The target was small ribosomal subunit protein bS6 from Clostridia.

Target sequence: MRNYEVVFVIRPDLEAEATTAVVEKFTQLITDQGGQVTRVDQWGKKRMAYEVRKYREGYYVLVEFKGTPAVAQELERVLKISDDVIRYLITRLEEEAS

Starting minibinder sequence: QFDEEDFEEIETEDDETFNREYNRPDAKVDGYTNKMAIAIKSKGIDYTLELFADGNRPRILAYNLESKKLFQLKGEATASTFMELAREQ

The two are predicted to dock like this:
Amino acid sequence: MRNYEVVFVIRPDLEAEATTAVVEKFTQLITDQGGQVTRVDQWGKKRMAYEVRKYREGYYVLVEFKGTPAVAQELERVLKISDDVIRYLITRLEEEAS
Amino acid sequence: QFDEEDFEEIETEDDETFNREYNRPDAKVDGYTNKMAIAIKSKGIDYTLELFADGNRPRILAYNLESKKLFQLKGEATASTFMELAREQ
Repeated sequence: MRNYEVVFVIRPDLEAEATTAVVEKFTQLITDQGGQVTRVDQWGKKRMAYEVRKYREGYYVLVEFKGTPAVAQELERVLKISDDVIRYLITRLEEEAS
Repeated sequence: QFDEEDFEEIETEDDETFNREYNRPDAKVDGYTNKMAIAIKSKGIDYTLELFADGNRPRILAYNLESKKLFQLKGEATASTFMELAREQ
């Protein structure tokens, strides 16, 4: 089990209910793959520094989770093919230094 | 809360390196999703705040659009820290 963070950016032209459904889709995916969601932080809409897929803003979501590398790989695979996600980044947190 | 004092100034490399790291127009064209960037404003100054993944060691950079100086966050960078720095005042 490793600690991970994922930031994903949802297209800004969805209604609030649809945006929530996207967030729930990915948190459920992590759990379904055997991961444990430890934090969900929805920032809301933020202006991006440059245009991505014709959008200049997006709905930013941070999810912290514990999982195997396989959980992170499946999360990335599904994020990559989702039409509602315009950008994502998964990072693995380093172990505490002593 | 974003504060430039939490960052240290770094030297920019030549134009080719700068364009590769900071001005790459479409990471998806290359299948490349190693960064994200948010426009922020602090104390009346516009910045571009960027989160880079380099393997499993992310970096957070701030580009001051007024002074044209580039800064890197001191200490450990995480996606959570990036999001907190980008949170609007």

All structures and binding outcomes described here were predicted by computation, and none was measured.

## Design 1: R87K

R87K was predicted to leave binding about the same. In the binder's second helix, arginine had formed a salt bridge with target D41 while lying near the like-charged target R39. Lysine gave up both and rested against target W43, possibly an even trade. The starting sequence remained the baseline.

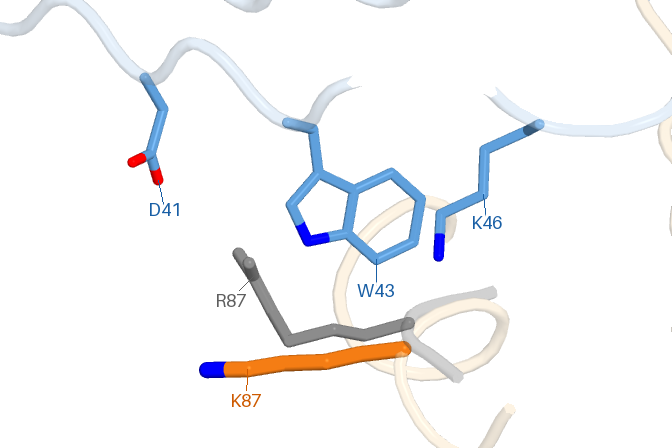
Binder R87K, with the old side chain in gray, the new one in orange, and target D41, W43 and K46 in blue. These views use one predicted model apiece and draw its polar contacts as dashes; a bond that most other predictions lack is treated as absent in the text.

## Design 2: K35Y

K35Y, in the binder's third strand, made little difference to predicted binding and was not kept. The backbone hydrogen bond to target R87 survived, and tyrosine added packing against target Y50. Elsewhere, binder R87 lost its salt bridge with target D41, which may have offset that gain.

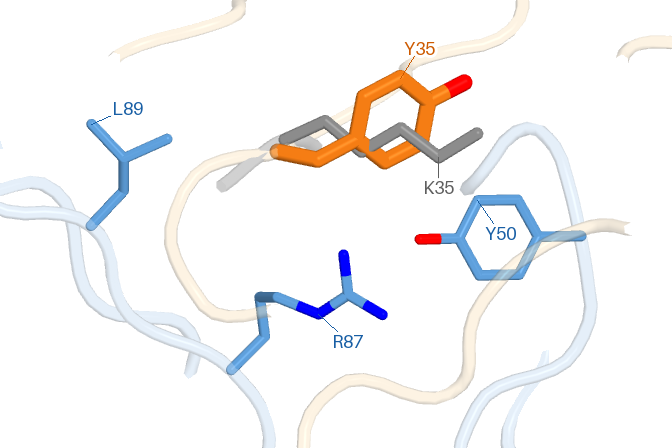
Binder K35Y with target Y50, R87 and L89.

## Design 3: S42A

With S42A, predicted binding held steady. Neither serine nor alanine made a lasting target contact from this third-strand position, and the baseline stood.

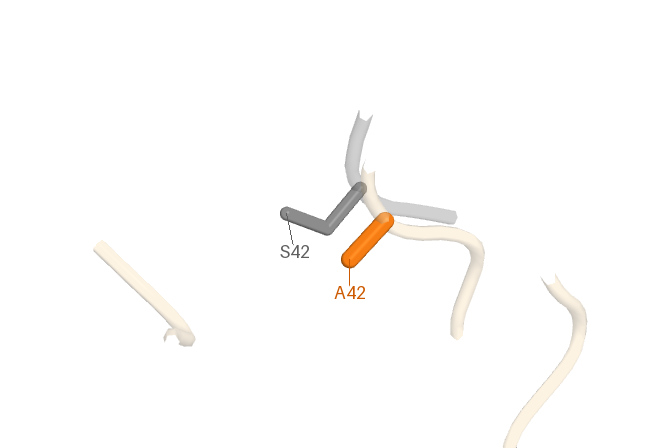
Binder S42A, with no target residue near enough to draw.

## Design 4: L51R+E84Q

L51R+E84Q was predicted to weaken binding and was dropped. Binder L51, in the fourth strand, had packed against target L89, while binder E84, in the second helix, only grazed target R39 and W43. The variant could not be placed reliably. A charge at a hydrophobic contact was a plausible cause, but neither substitution was tested alone.

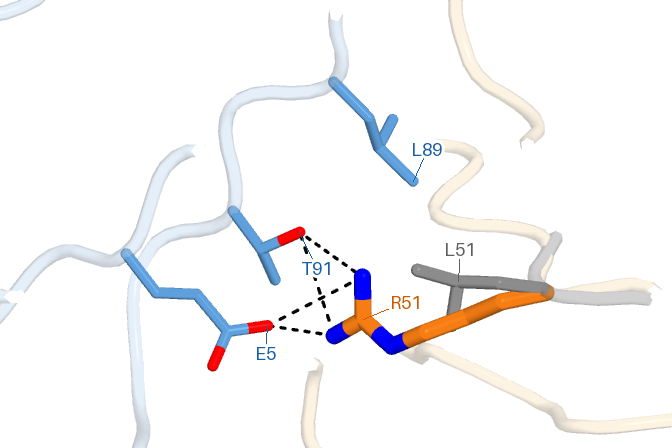
Binder L51R with target E5, L89 and T91.

## Design 5: M83E

M83E was predicted to strengthen binding and became the baseline. Methionine had reached from the second helix to target V7, W43, Y60 and L62. Glutamate kept only the W43 packing and lay near the like-charged target D41, so its own contacts did not explain the gain. The binder also shifted: its M36 met target L89 and its N56 made a backbone hydrogen bond with target R92, while its R87 lost the bridge to target D41. The benefit may have come from this repositioning.

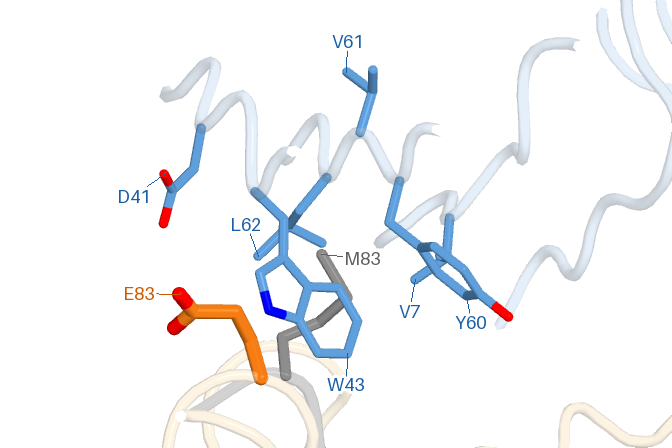
Binder M83E with target V7, D41, W43, Y60 and L62.

## Design 6: A79K

A79K sharply weakened predicted binding and was discarded. Alanine in the second helix had sat against target E5 and hydrogen-bonded to it through the backbone. Although lysine could in principle pair with that glutamate, no dependable complex emerged, suggesting too little room for a long side chain.

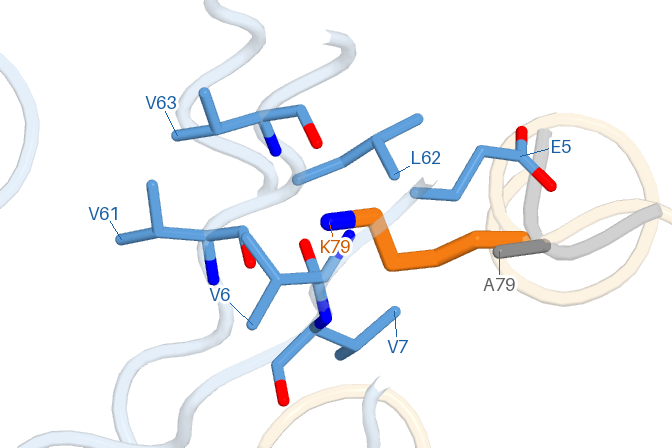
Binder A79K laid onto the earlier design's pose, with target E5, V7 and L62.

## Design 7: A39E

Predicted binding was essentially unchanged by A39E, which was not retained. This third-strand position kept its backbone pairing with target R47, and glutamate added packing against target R47 and A49 and salt bridges with target R47 and R56. Binder R57 lost a hydrogen bond to the backbone of target L93. The new charge pairs may have barely repaid the cost of shedding water.

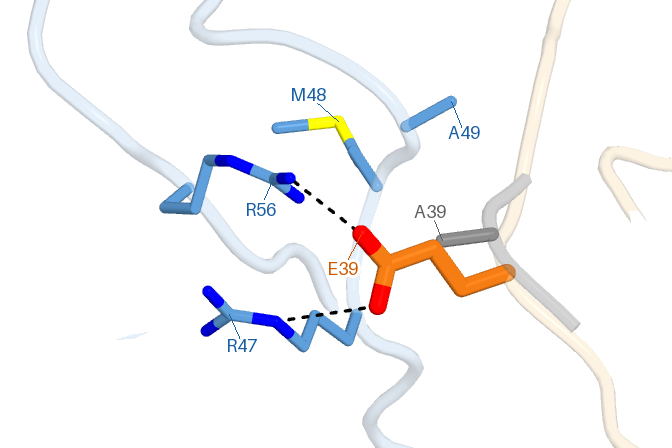
Binder A39E with target R47, M48, A49 and R56.

## Design 8: P58F+R87K

P58F+R87K was predicted to strengthen binding greatly, and both substitutions joined M83E in the baseline. Phenylalanine in the fifth strand lay against target T91, as proline had. Binder R87 had lacked a steady contact, whereas lysine bridged to target D41 and packed against target W43, despite the nearby target R39.

The pose shifted, letting binder N23 hydrogen-bond to the backbone of target A49, binder P25 meet target Y50, and binder D26 form a salt bridge with target R87. Some contacts from binder M36 and N56 were lost. R87K alone had been neutral, but on a different baseline, so neither substitution could take sole credit.

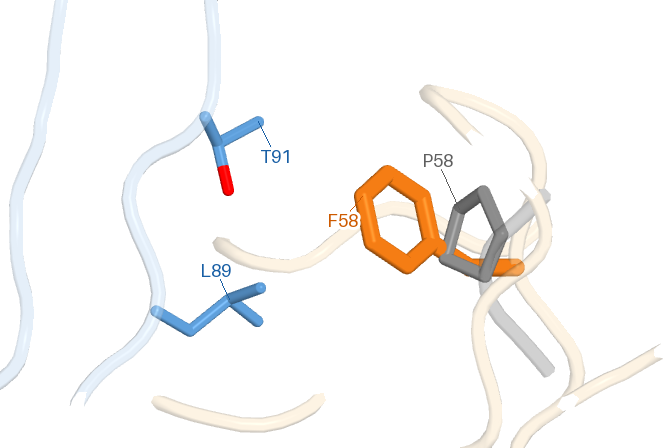
Binder P58F with target L89 and T91, the old binder laid onto the new pose.

## Design 9: A39E

On the new baseline, A39E was predicted to weaken binding substantially and was rejected. Glutamate again formed salt bridges with target R47 and R56, but the binder moved, losing the hydrogen bond from its N23 to target A49, the packing of its P25 against target Y50, and the hydrogen bond from its N34 to that tyrosine. A previously tolerated substitution apparently conflicted with the newer pose.

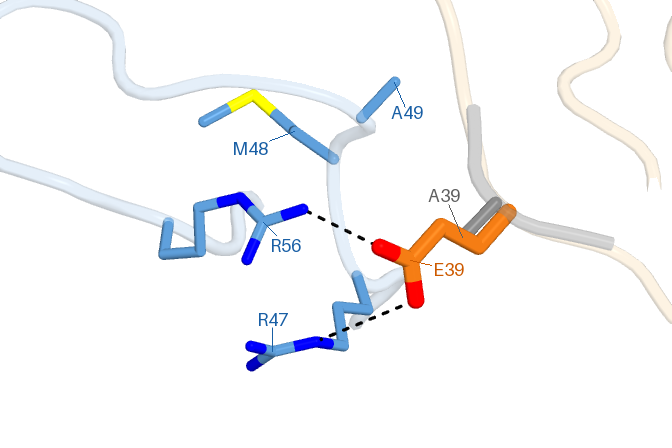
Binder A39E beside target R47, M48, A49 and R56.

## Design 10: A37T

A37T weakened modelled binding by a large margin, so alanine stayed. It had paired the third strand's backbone with target A49 and packed against target Y50. Threonine lost both interactions, making a backbone hydrogen bond to target Y60 instead. Its branched side chain probably hindered the close approach that backbone pairing requires.

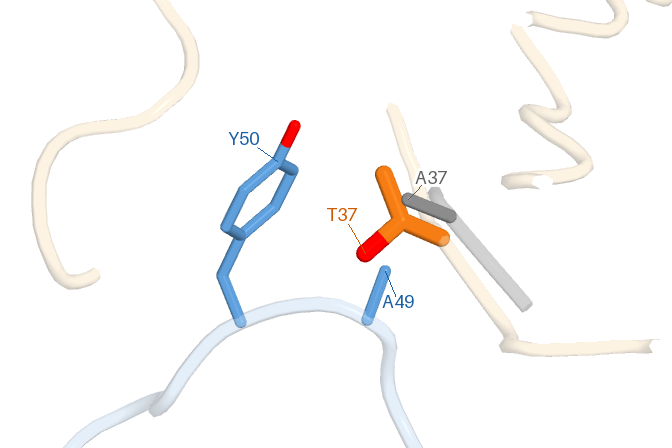
Binder A37T with target A49 and Y50.

## Design 11: P25G+K87R

P25G+K87R was expected to weaken binding severely and was set aside. Glycine in the binder's loop exchanged proline's packing against target Y50 for a backbone hydrogen bond to target R87. Arginine at binder position 87 lost lysine's contacts with target D41 and W43. The pose shifted, also separating binder N23 from its bond to target A49 and binder N34 from target Y50. A looser loop, the lost helix contacts, or both could have been responsible.

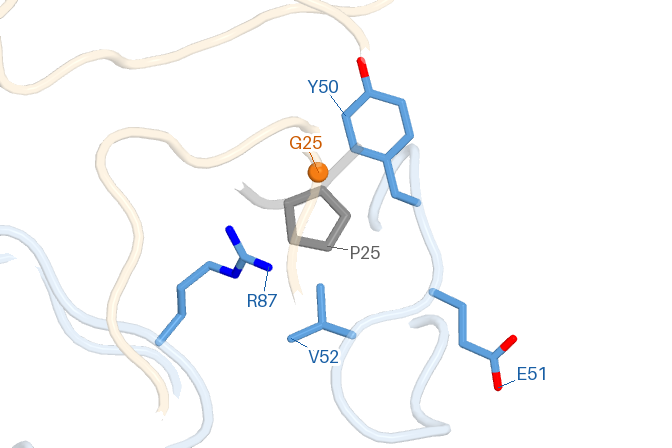
Binder P25G with target Y50, E51, V52 and R87.

## Design 12: N34L

Predicted binding weakened greatly with N34L, and the baseline stood. The third-strand asparagine had both packed against and hydrogen-bonded to target Y50, while its backbone bonded to target R87. The variant had no reliable placement, perhaps because leucine lacked the amide needed for side-chain hydrogen bonding.

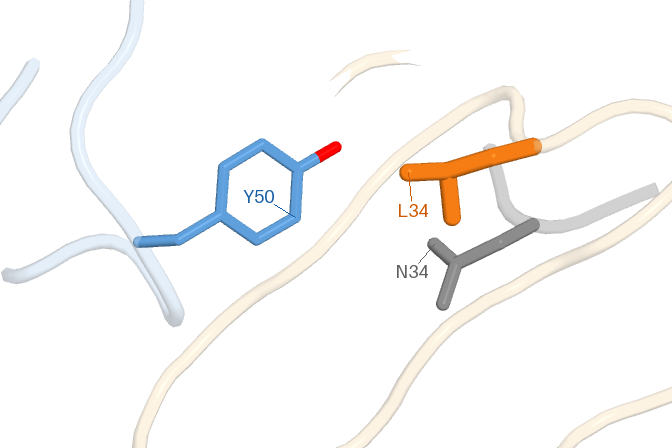
Binder N34L with target Y50.

## Design 13: F82W

F82W was predicted to strengthen binding and was carried forward. Phenylalanine in the second helix had made no steady target contact, but the larger tryptophan reached target W43. Binder A86 also gained packing against W43, and binder M36 against target R87. Fuller coverage of the target's tryptophan ring likely contributed.

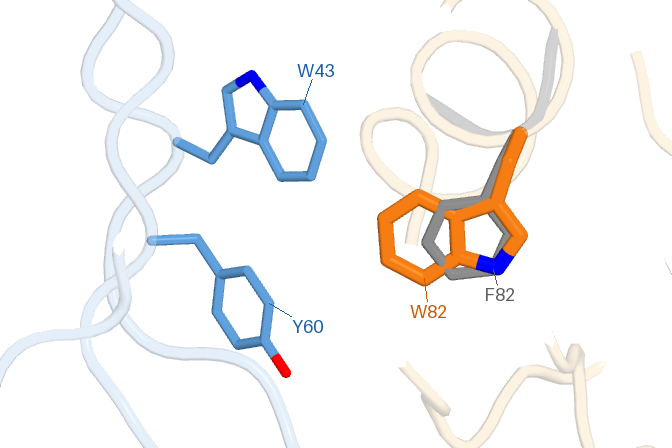
Binder F82W with target W43 and Y60.

## Design 14: E83M

The reversion E83M left predicted binding about level, so glutamate remained. Methionine kept the packing against target V7 and W43, added target E5 and L62, and removed a like-charge approach to E5. Binder S80 also gained a hydrogen bond to E5. These seemingly favorable changes did not explain the neutral result, and glutamate's earlier advantage appeared to depend on the surrounding design.

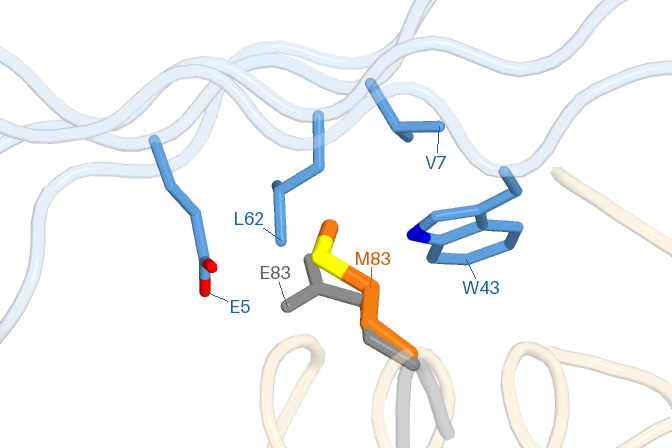
Binder E83M with target E5, V7, W43 and L62.

## Design 15: K35I+A79L

K35I+A79L markedly weakened computed binding and was not adopted. Isoleucine preserved lysine's contacts with target R87 and L89, while leucine packed against target V7 and L89 in place of T91. Binder M36 lost its packing against target V9 and R87, and binder K87 its backbone bond to target K46. Crowding at position 79 would also fit A79K, although K35I could not be excluded as a cause.

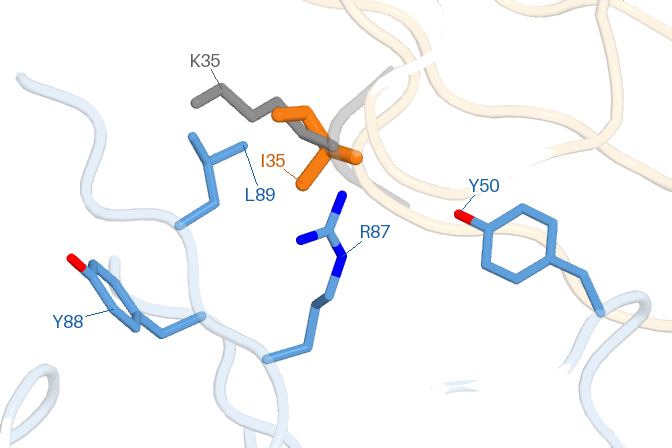
Binder K35I with target Y50, R87, Y88 and L89.

## Design 16: A37L

A37L was predicted to weaken binding drastically and was dropped. Where alanine had fitted against target A49 and Y50, leucine yielded no trustworthy arrangement of the complex. Together with A37T, this suggested a tight size limit.

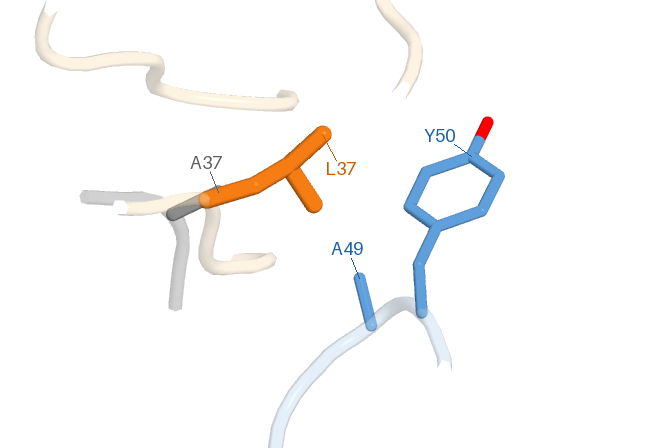
Binder A37L with target A49 and Y50.

## Design 17: D26I+N56H

With D26I+N56H, expected binding weakened steeply, and neither substitution was kept. Binder D26, in the second strand, had formed a salt bridge with target R87, and binder N56, in a loop, had hydrogen-bonded to the backbone of target R92. The variant's placement was uncertain, and disrupting either interaction could have mattered.

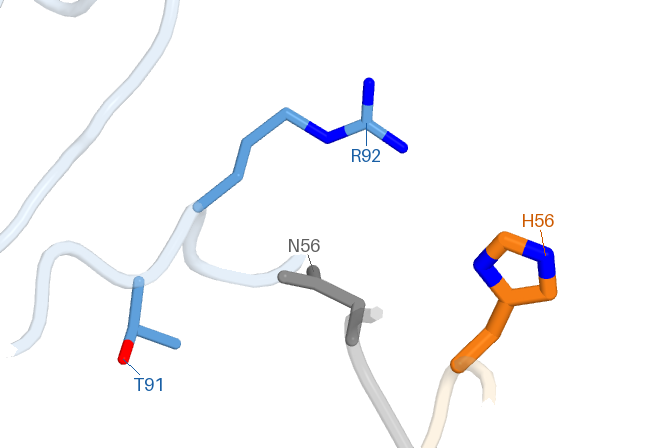
Binder N56H laid onto the earlier design's pose, with target T91 and R92.

## Design 18: D26L

D26L alone was predicted to weaken binding greatly and was rejected. Leucine could not supply aspartate's salt bridge with target R87, and no convincing pose was found. This suggested that losing the aspartate could also have sufficed to explain design 17.

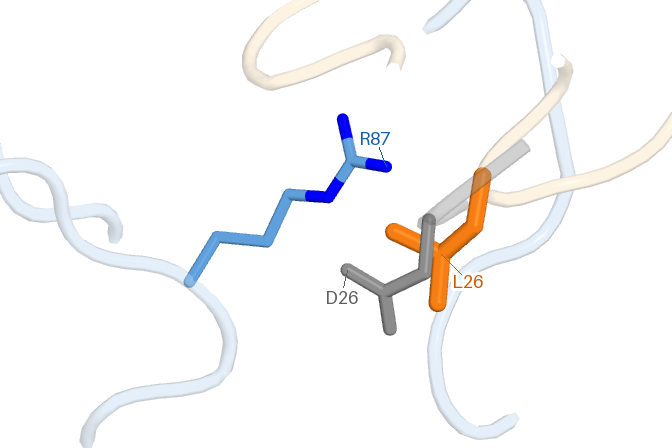
Binder D26L with target R87.

## The overall best and the target's preferences

Design 13 was the best overall. It carried P58F+F82W+M83E+R87K, had a confidently modelled interface, and was predicted to bind far more strongly than the starting sequence.

Final sequence: QFDEEDFEEIETEDDETFNREYNRPDAKVDGYTNKMAIAIKSKGIDYTLELFADGNRFRILAYNLESKKLFQLKGEATASTWEELAKEQ

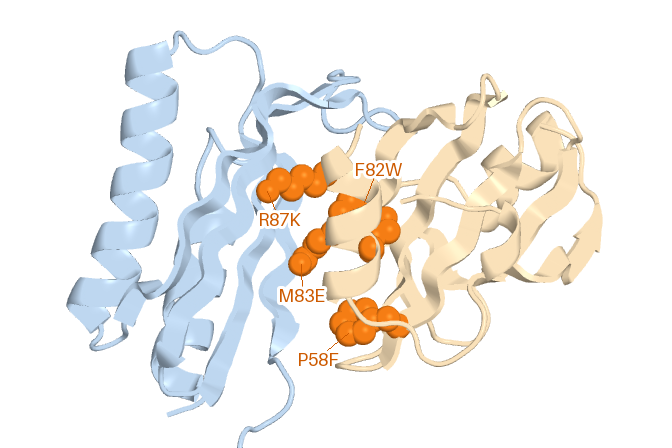
The whole final complex, with the target pale blue, the binder pale orange, and side chains that differ from the start as orange spheres.

The predictions favored a third strand held close to the target, with binder A37 and A39 pairing through their backbones with target A49 and R47, and the hydrophobic binder M36 lying against target V7, V9, R87 and Y88. Around that strand, they favored a hydrogen-bonding asparagine at binder position 34 for target Y50 and an acidic side chain at position 26 for target R87. Binder N23 and P25 also engaged the target around A49 and Y50, though neither was varied alone.

On the second helix, the predictions favored covering target W43, most clearly with tryptophan at binder position 82. Binder K87, facing target D41, and F58, against target T91, were supported as a pair. Position 83 ultimately accepted glutamate or methionine.

The predictions argued against enlarging binder A37 and probably A79, against leucine at positions 26 or 34 and, less certainly, against a charge at position 51. They also disfavored glutamate at position 39 in the later pose, where its new salt bridges came at the expense of established contacts with target A49 and Y50.